# Mutating a minibinder against a bacterial DNA-binding ferritin-like protein

Target, a bacterial DNA-binding ferritin-like protein: MSKTKLTKAEAKEAEAALLRPLTTPTDLGEKASQDISGAMNAVLADIFAIYLKTKNFHWHMSGPHFRDYHLLLDEHADQLYAMTDPIAERIRKVGGITLRSIGQISKMQRIKDNDAEYVEPLDMLAELCEDNKQLAAEFRAAHQVCDKYGDISTASLIENWVDETERRVWFLFEACREAKTSGH

Starting binder: QTFEEALEELAEGGGEEITSDDNAILYSLSGQYKQQLERENPGASEEAISEEAQQFLEAQREKLREYRRRQQ

Computed backbone of the complex, before any changes:
């Protein structure tokens, strides 16, 4: 029996059949599902990356403002983690498949990891401030994808997450600025 | 690593059809390109930057298909 390649149509149907148990029905259409899921999976990867970095800086916090910064970053980590389930579930609700591993996060994240054994406390705050600014921008980009296809529910949730993200930026900015002046 | 190198690496990992995972990588690259545009064009409107980044995304998706066809 010769080895026969699947046609493009046959390969697509085989994949669809494999994933059918996970294919949530939607009125948005296949292109909308793929684009929204792609955009939101990239955001989810960034959130996991910032979450881990925020915990890392929380664990390794030091210095004269230790309690304030230690507790602030713990609160921020909780907020970041809390977004992960609703995002993953929106991806499923729009008919997509979501992230399954640390390896996928690593491939998709735009946020840069920080593996340094020591980071100055003010540098920790400044880095997380920039990371949260980037996350807000990536949320806005995903919002535009949702708007294009009329996914009003995902767009509505993103609007709240942008506000929460900008609050983290604000607190990190003020904490960083205060520390530079208050050492005296 | 250039965008072209990142795209060629992604092409090695998959078959003919663009998957949801492929799209997530493409959106990741589009976000990086958007950041580059913002740095290089600080006076540009958000709408103009976003439209250019979307055009970049569609172009990368098409290039990914092209690379995978050449590996066939």
């Amino acid at each position: 029996m010769s080895k026969t390649k699947l046609t493009k149509a046959e390969a697509k149907e085989a994949e669809a059949a494999l994933l059918r148990p996970l294919t949530t029905p939607t009125d948005l259409g296949e292109k909308a599902s793929q684009d929204i899921s792609g955009a939101m999976n990239a955001v989810l990867a960034d959130i996991f990356a910032i979450y881990l970095k925020t915990k890392n800086f929380h664990w390794h916090m030091s210095g004269p403002h230790f309690r304030d910064y230690h507790l602030l970053l713990d609160e921020h980590a909780d907020q970041l983690y809390a977004m992960t389930d609703p995002i993953a579930e929106r991806i499923r609700k729009v008919g997509g498949i979501t992230l399954r591993s640390i390896g996928q996060i690593s491939k998709m994240q735009r946020i840069k990891d920080n593996d340094a054994e020591y980071v100055e406390p003010l540098d920790m705050l400044a880095e997380l401030c920039e990371d949260n600014k980037q996350l807000a921008a990536e949320f806005r980009a995903a919002h535009q994808v949702c708007d294009k296809y009329g996914d009003i529910s995902t767009a509505s949730l993103i609007e709240n997450w942008v506000d929460e993200t900008e609050r983290r930026v604000w607190f990190l900015f003020e904490a960083c600025r205060e520390a530079k002046t208050s050492g005296h | 690593q250039t965008f072209e190198e990142a795209l060629e690496e992604l092409a090695e990992g998959g078959g003919e059809e663009i998957t949801s995972d492929d799209n997530a990588i493409l959106y990741s690259l589009s976000g990086q390109y958007k950041q580059q545009l913002e740095r290089e064009n600080p006076g540009a409107s958000e709408e103009a930057i976003s439209e250019e980044a979307q055009q970049f995304l569609e172009a990368q998706r098409e290039k990914l298909r092209e690379y995978r066809r050449r590996q066939q």

Every structure and outcome here comes from prediction, and none from measurement.

## The face of helix 2

The first mutant combines Asp21→Glu and Ser28→Ala on the binder's helix 2. Asp21 forms a salt bridge with target Arg100 and a hydrogen bond to Gln104, while Ser28 rests against target Met108 and hydrogen-bonds to its backbone. Predicted affinity falls far below that of the starting design, which remains the incumbent. No reliable pose emerges, but alanine lacks the hydroxyl and glutamate may overreach, so either could be responsible.

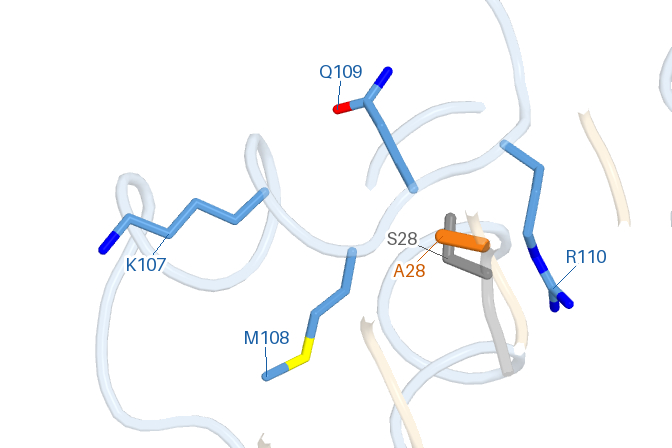
Ser28→Ala beside target Met108 and Arg110, with the old side chain gray, the new one orange and target residues blue. In every panel, a dashed line is a polar contact in that particular model; the description keeps to bonds found in a majority of the models.

Glu17→Asp shortens a loop residue that grazes target Glu15, and Gln35→Val replaces a helix 2 residue that packs and hydrogen-bonds with target Gln134. Carrying both, the binder is predicted to bind worse than the incumbent. Its placement is uncertain, though valine's poor fit to helices is one possible cause.

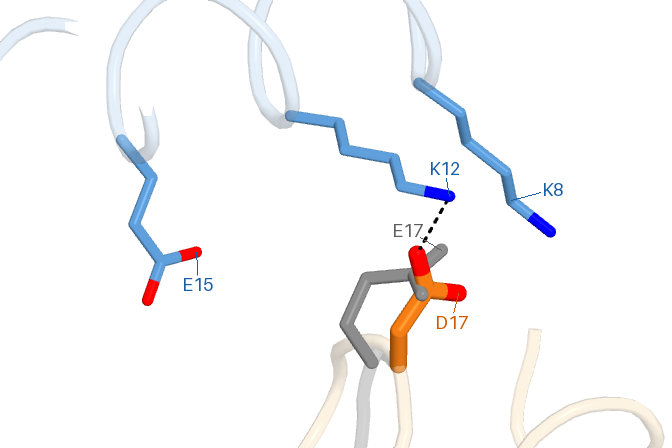
Glu17→Asp near target Lys8, Lys12 and Glu15.

Tyr27→Gly comes with Ser28→Tyr. Tyr27 lies across target Asp35, Gly38, Ala39 and Val145 and makes a backbone hydrogen bond to Arg110, while Ser28 holds target Met108. The modelled interaction is severely undermined, and no convincing pose remains. Moving the ring one position along probably vacates a broad contact and crowds a narrow one.

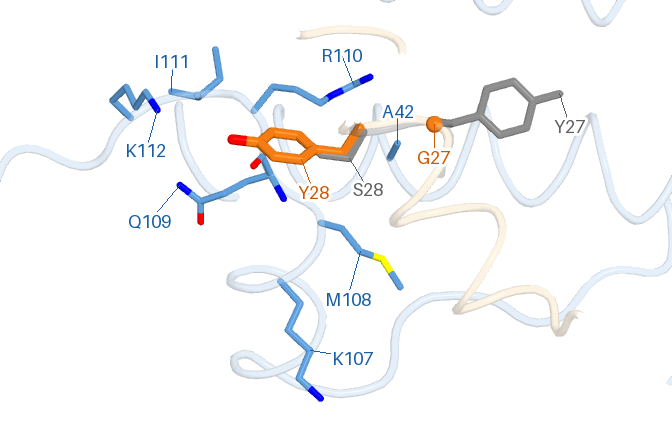
Tyr27→Gly and Ser28→Tyr, laid onto the earlier design's pose, near target Ala42, Met108 and Arg110.

Asp21→Met removes the charge facing target Arg100, and Tyr27→Trp enlarges the ring over target Gly38 and Ala39. This mutant is expected to bind much more weakly than the incumbent. Without a dependable pose, a lost salt bridge and an oversized indole are both plausible explanations.

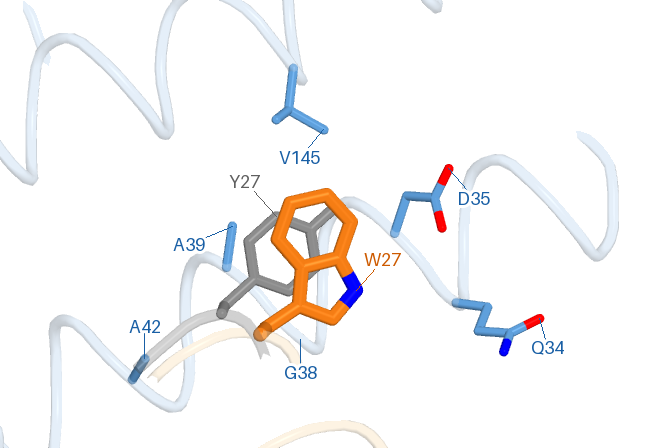
Tyr27→Trp among target Asp35, Gly38, Ala39 and Val145.

## The flanks and helix 3

Ile18→Val trims a loop residue that brushes target Gln34, while Glu58→Asp shortens a helix 3 residue with no lasting target contact. Computed affinity roughly matches the incumbent's, and the mutations are not kept. Both positions behave as before. Binder Gln35 loses its hydrogen bond to target Gln134, suggesting that this bond is dispensable.

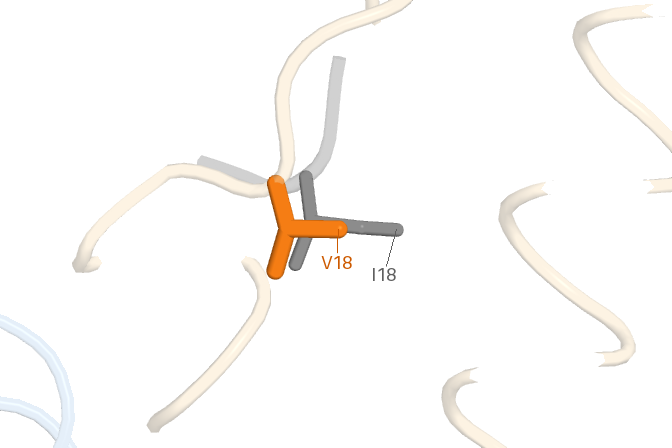
Ile18→Val, with no target residue close enough to draw.

Gln35→Arg changes the partner of target Gln134, and Ser50→Ala alters a helix 3 position without a steady partner. With this pair, the binder is predicted to bind much like the incumbent, which stays. Arg35 only skims target Gln134 and Ala50 skims target Gln144, so again the hydrogen bond goes at little apparent cost.

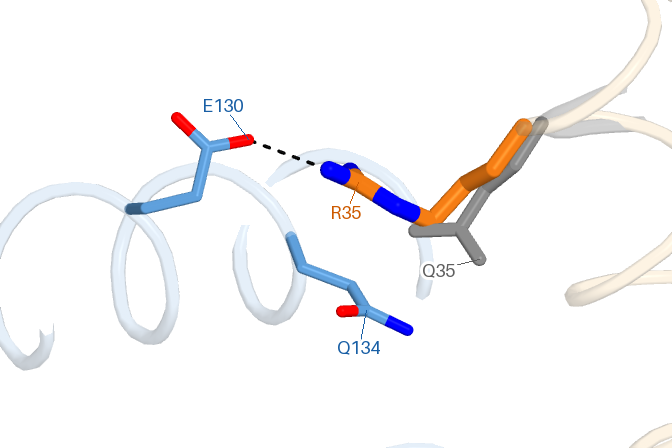
Gln35→Arg near target Glu130 and Gln134.

Ile25→Glu replaces a side chain lying against target Lys107 and Met108, and Arg61→Pro replaces helix 3's salt-bridge partner for target Asp35. The predicted interaction is weakened. Glu25 keeps the packing and adds a salt bridge to target Lys107, but Pro61 makes no stable contact. The new ion pair may not repay the lost one, and proline could also distort the helix.

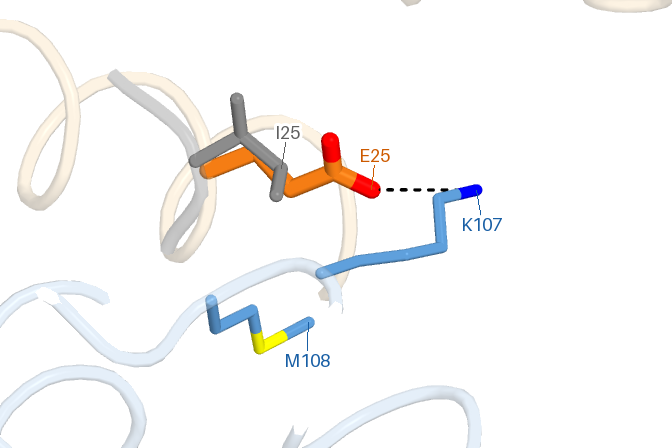
Ile25→Glu against target Lys107 and Met108.

## Helix 2 and the loop before it

Ser20→Gln and Asn23→Thr sit early in helix 2. Ser20 makes only glancing contact with target Ser37, Gly38, Asn41 and Ile97, as does Asn23 with target Gln34 and Gly38. Predicted affinity rises, and this mutant becomes the incumbent. Gln20 lies against target Gly96 and Ile97 and hydrogen-bonds to the Ile97 backbone, while Thr23 packs and hydrogen-bonds with target Gln34. Turning loose contacts into specific ones likely explains the gain, though neither mutation is tested alone.

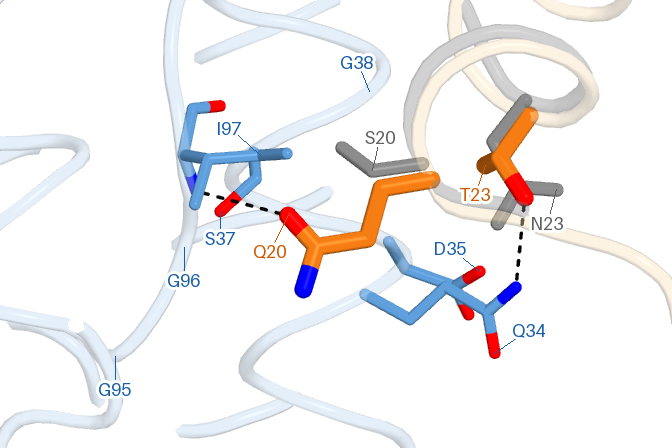
Ser20→Gln and Asn23→Thr with target Gln34, Gly96 and Ile97.

On that background, Glu16→Gln neutralizes a loop residue grazing target Lys8, and Gly31→Asp adds a side chain where helix 2 just meets target Arg110 and Glu138. So altered, the binder is expected to bind far worse than the incumbent. It cannot be placed reliably; perhaps the aspartate lacks room or is repelled by Glu138.

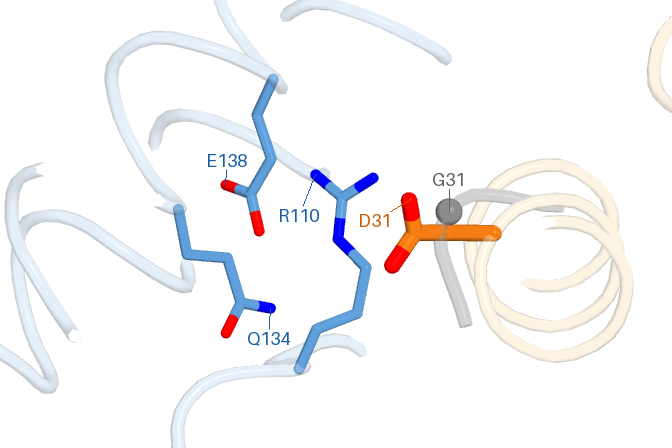
Gly31→Asp near target Arg110, Gln134 and Glu138.

Glu16→Ile changes the same neighbor of target Lys8, alongside Ala24→Leu, where the alanine nestles against target Gly38 and Met108. The computed interaction is badly undermined, with no trustworthy pose. Alanine against glycine implies closely approaching helices, which leucine would probably wedge apart, although the loop mutation may contribute.

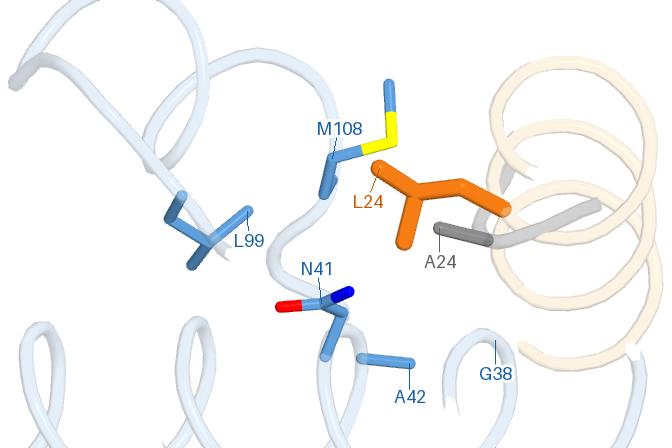
Ala24→Leu among target Gly38, Asn41, Ala42 and Met108.

Lys34→Tyr on helix 2 and Gln54→Gly on helix 3 replace residues that lightly touch target Ala141 and Lys148, respectively. The prediction is for much weaker binding than the incumbent's, and the pose is unresolved. Such faint contacts do not explain so large a loss, though glycine might destabilize helix 3.

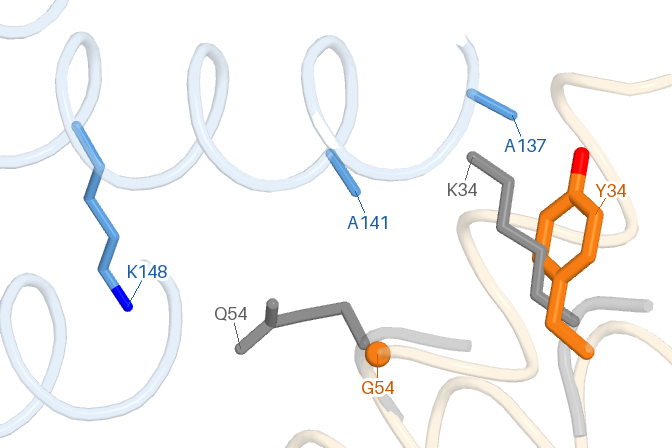
Lys34→Tyr and Gln54→Gly with target Ala137, Ala141 and Lys148.

Glu17→Phe and Ile18→Gly both lie in the loop. In the incumbent, Glu17 leans on target Lys12 and Ile18 makes a backbone hydrogen bond to target Gln34. Modelled affinity decreases. Phe17 settles instead on target Thr7, Lys8 and Ala11, Gly18 merely brushes target Glu15, and binder Gln20 gains a backbone hydrogen bond to that glutamate. The loop seems to rearrange, with new contacts that may not offset the lost ones and glycine's flexibility.

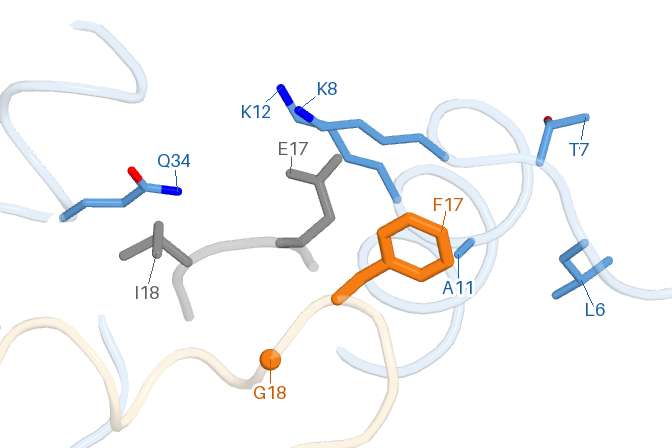
Glu17→Phe and Ile18→Gly near target Thr7, Lys8, Ala11, Lys12 and Gln34.

## The two ends of helix 2

Lys34→Gln removes a charge at the edge of target Ala141, and Gln35→Leu removes the amide bonded to target Gln134. Carrying these, the binder is predicted to bind less well than the incumbent. Its new Gln34 has no steady partner, Leu35 packs on target Gln134 without the hydrogen bond, and Ser28 gains contact with target Arg110. Since that bond has seemed expendable, the lost positive charge may matter too.

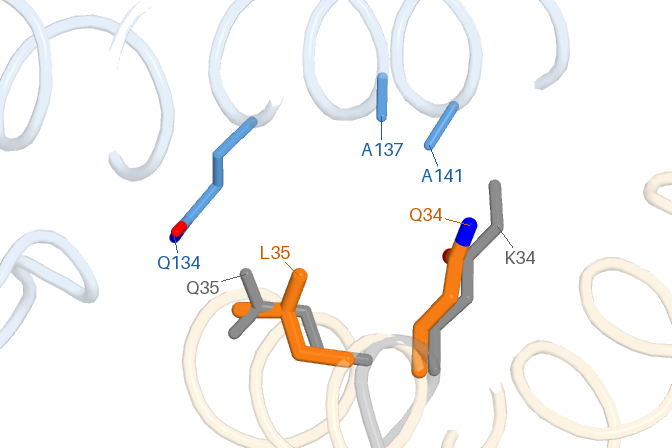
Lys34→Gln and Gln35→Leu beside target Gln134, Ala137 and Ala141.

Glu16→His and Asp21→His replace two acids, the first grazing target Lys8 and the second bonded to target Arg100 and Gln104. The predicted interaction suffers greatly. His16 now rests on target Lys8, but His21 scarcely reaches target Gln104 and Met108. Losing the salt bridge and hydrogen bond is the likeliest cause.

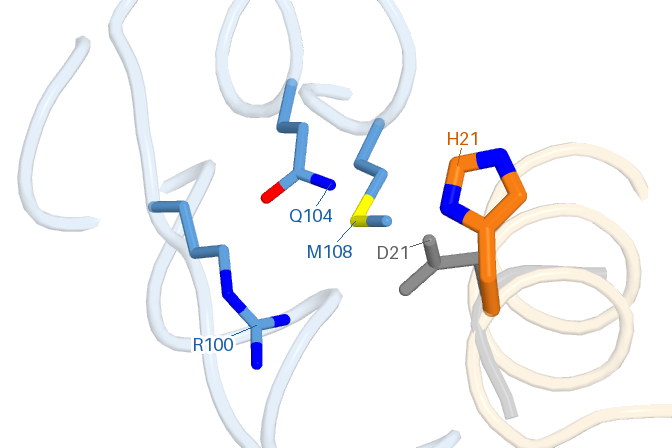
Asp21→His with target Arg100, Gln104 and Met108.

Lys34→Arg and Gln35→Arg change the light contact with target Ala141 and the hydrogen-bonding partner of target Gln134. This mutant is expected to bind more strongly than the incumbent, and replaces it. Arg34 skims target Ala141 and Gln144, while Arg35 keeps the packing and hydrogen bond with target Gln134 and adds a salt bridge to Glu130. That bridge may help, but Gln35→Arg gave neither bridge nor gain alongside Ser50→Ala, so the benefit seems to involve Arg34 or the changed background.

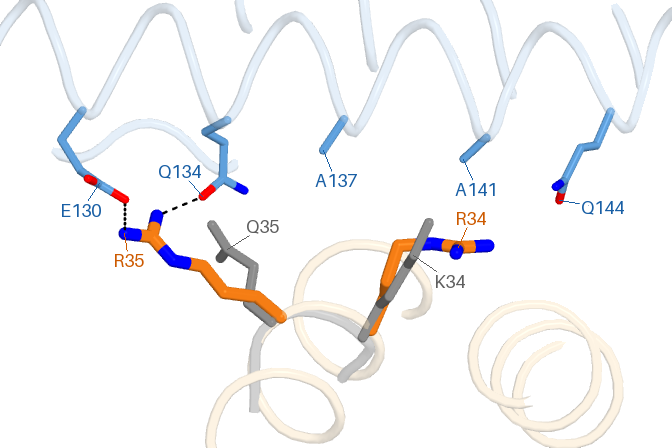
Lys34→Arg and Gln35→Arg facing target Glu130, Gln134, Ala141 and Gln144.

Thr23→Lys replaces the threonine bonded to target Gln34, and Gln72→Tyr changes the binder's C-terminal residue, which has no persistent contact. Computed affinity drops steeply from the incumbent's, and no credible pose is found. A long, charged lysine probably fits poorly where the shorter asparagine and threonine are accommodated.

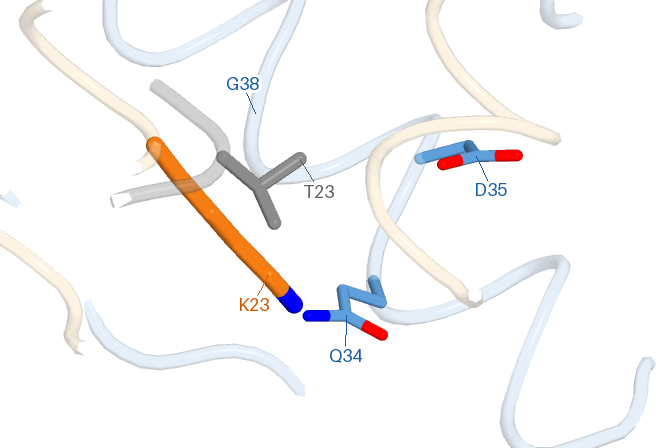
Thr23→Lys, laid onto the earlier design's pose, near target Gln34, Asp35 and Gly38.

## Around target Met108 and Arg110

Asp21→Glu and Ser28→Ala are now made on the current incumbent, where Asp21 still engages target Arg100 and Gln104, and Ser28 target Met108. With them, the binder is predicted to bind far worse, again without a settled pose. The contacts acquired elsewhere apparently cannot compensate.

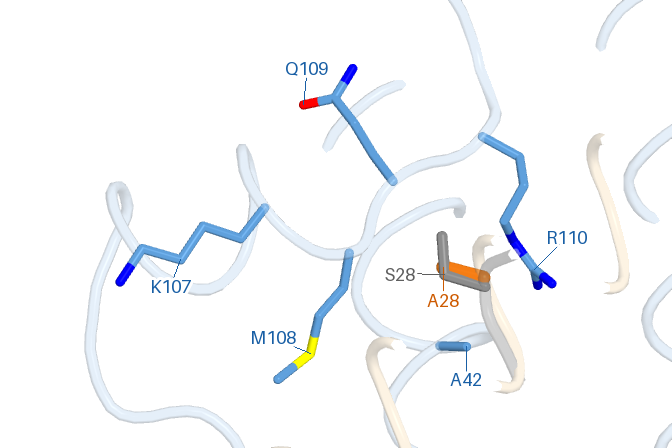
Ser28→Ala near target Ala42, Met108 and Arg110.

Leu29→Trp changes a helix 2 residue with no regular target contact, and Gln32→Asp shortens one that lies against target Arg110. The modelled interaction is reinforced, and both mutations are kept. Trp29 also lacks a steady partner, and Asp32 only grazes Arg110. Binder Ser28 gains a backbone hydrogen bond to target Arg110, while binder Thr19 loses one to target Gln34 and binder Ile25 loses its packing on target Lys107. The contacts do not clearly explain the gain; a small shift of the helix or attraction between Asp32 and Arg110 might.

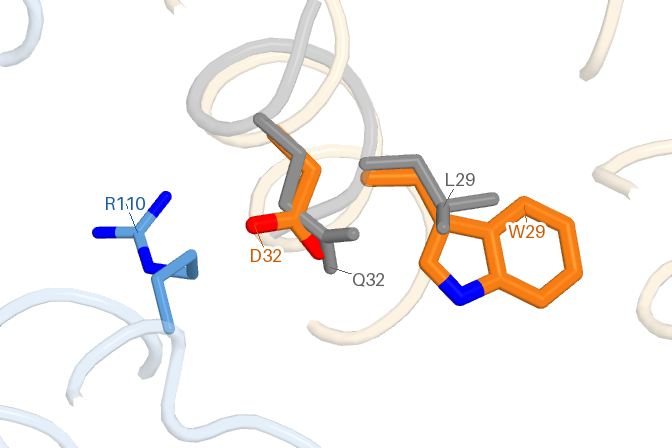
Leu29→Trp and Gln32→Asp beside target Arg110.

## The whole interface

That mutant is the best design overall, carrying Ser20→Gln, Asn23→Thr, Leu29→Trp, Gln32→Asp, Lys34→Arg and Gln35→Arg. It is predicted to bind far better than the start, with a confidently modelled interface.

Final binder: QTFEEALEELAEGGGEEITQDDTAILYSWSGDYRRQLERENPGASEEAISEEAQQFLEAQREKLREYRRRQQ

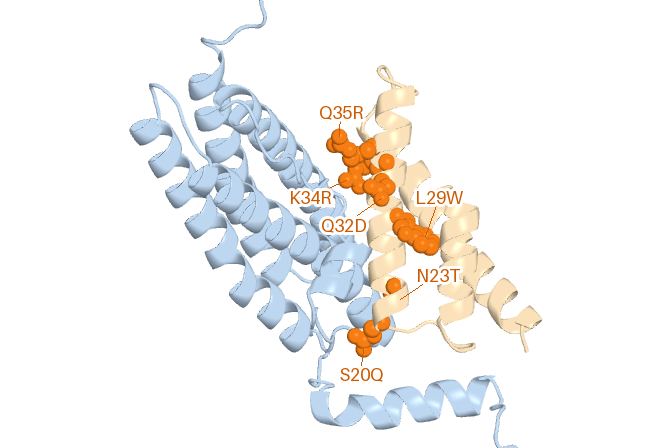
The final complex, with the target pale blue, the binder pale orange and side chains that differ from the start as orange spheres.

The predictions favor a binder whose helix 2 fits closely against this target. They favor Asp21 for target Arg100 and Gln104, a small Ala24 against target Gly38 and Met108, Tyr27 across the patch from target Asp35 to Val145, and Ile25 and Ser28 on target Met108. Because mutations always come in pairs, these individual preferences are inferences.

Around that center, they favor polar side chains of suitable reach: Gln20 for the backbone of target Ile97, Thr23 for target Gln34, and arginines at binder positions 34 and 35. In the final model, Arg34 pairs with target Glu138, while Arg35 holds target Gln134 without the Glu130 bridge. Helix 3 adds Ser50 against target Gln144 and Arg61 against target Asp35, and the loop rests Glu16 and Glu17 on target Lys8 and Lys12. Trp29 and Asp32 are favored together, for unclear reasons.

The predictions argue against replacing binder Asp21 or Tyr27, adding bulk at positions 23, 24, 28 or 31, putting aliphatic residues at 35, and introducing glycine or proline into helix 3.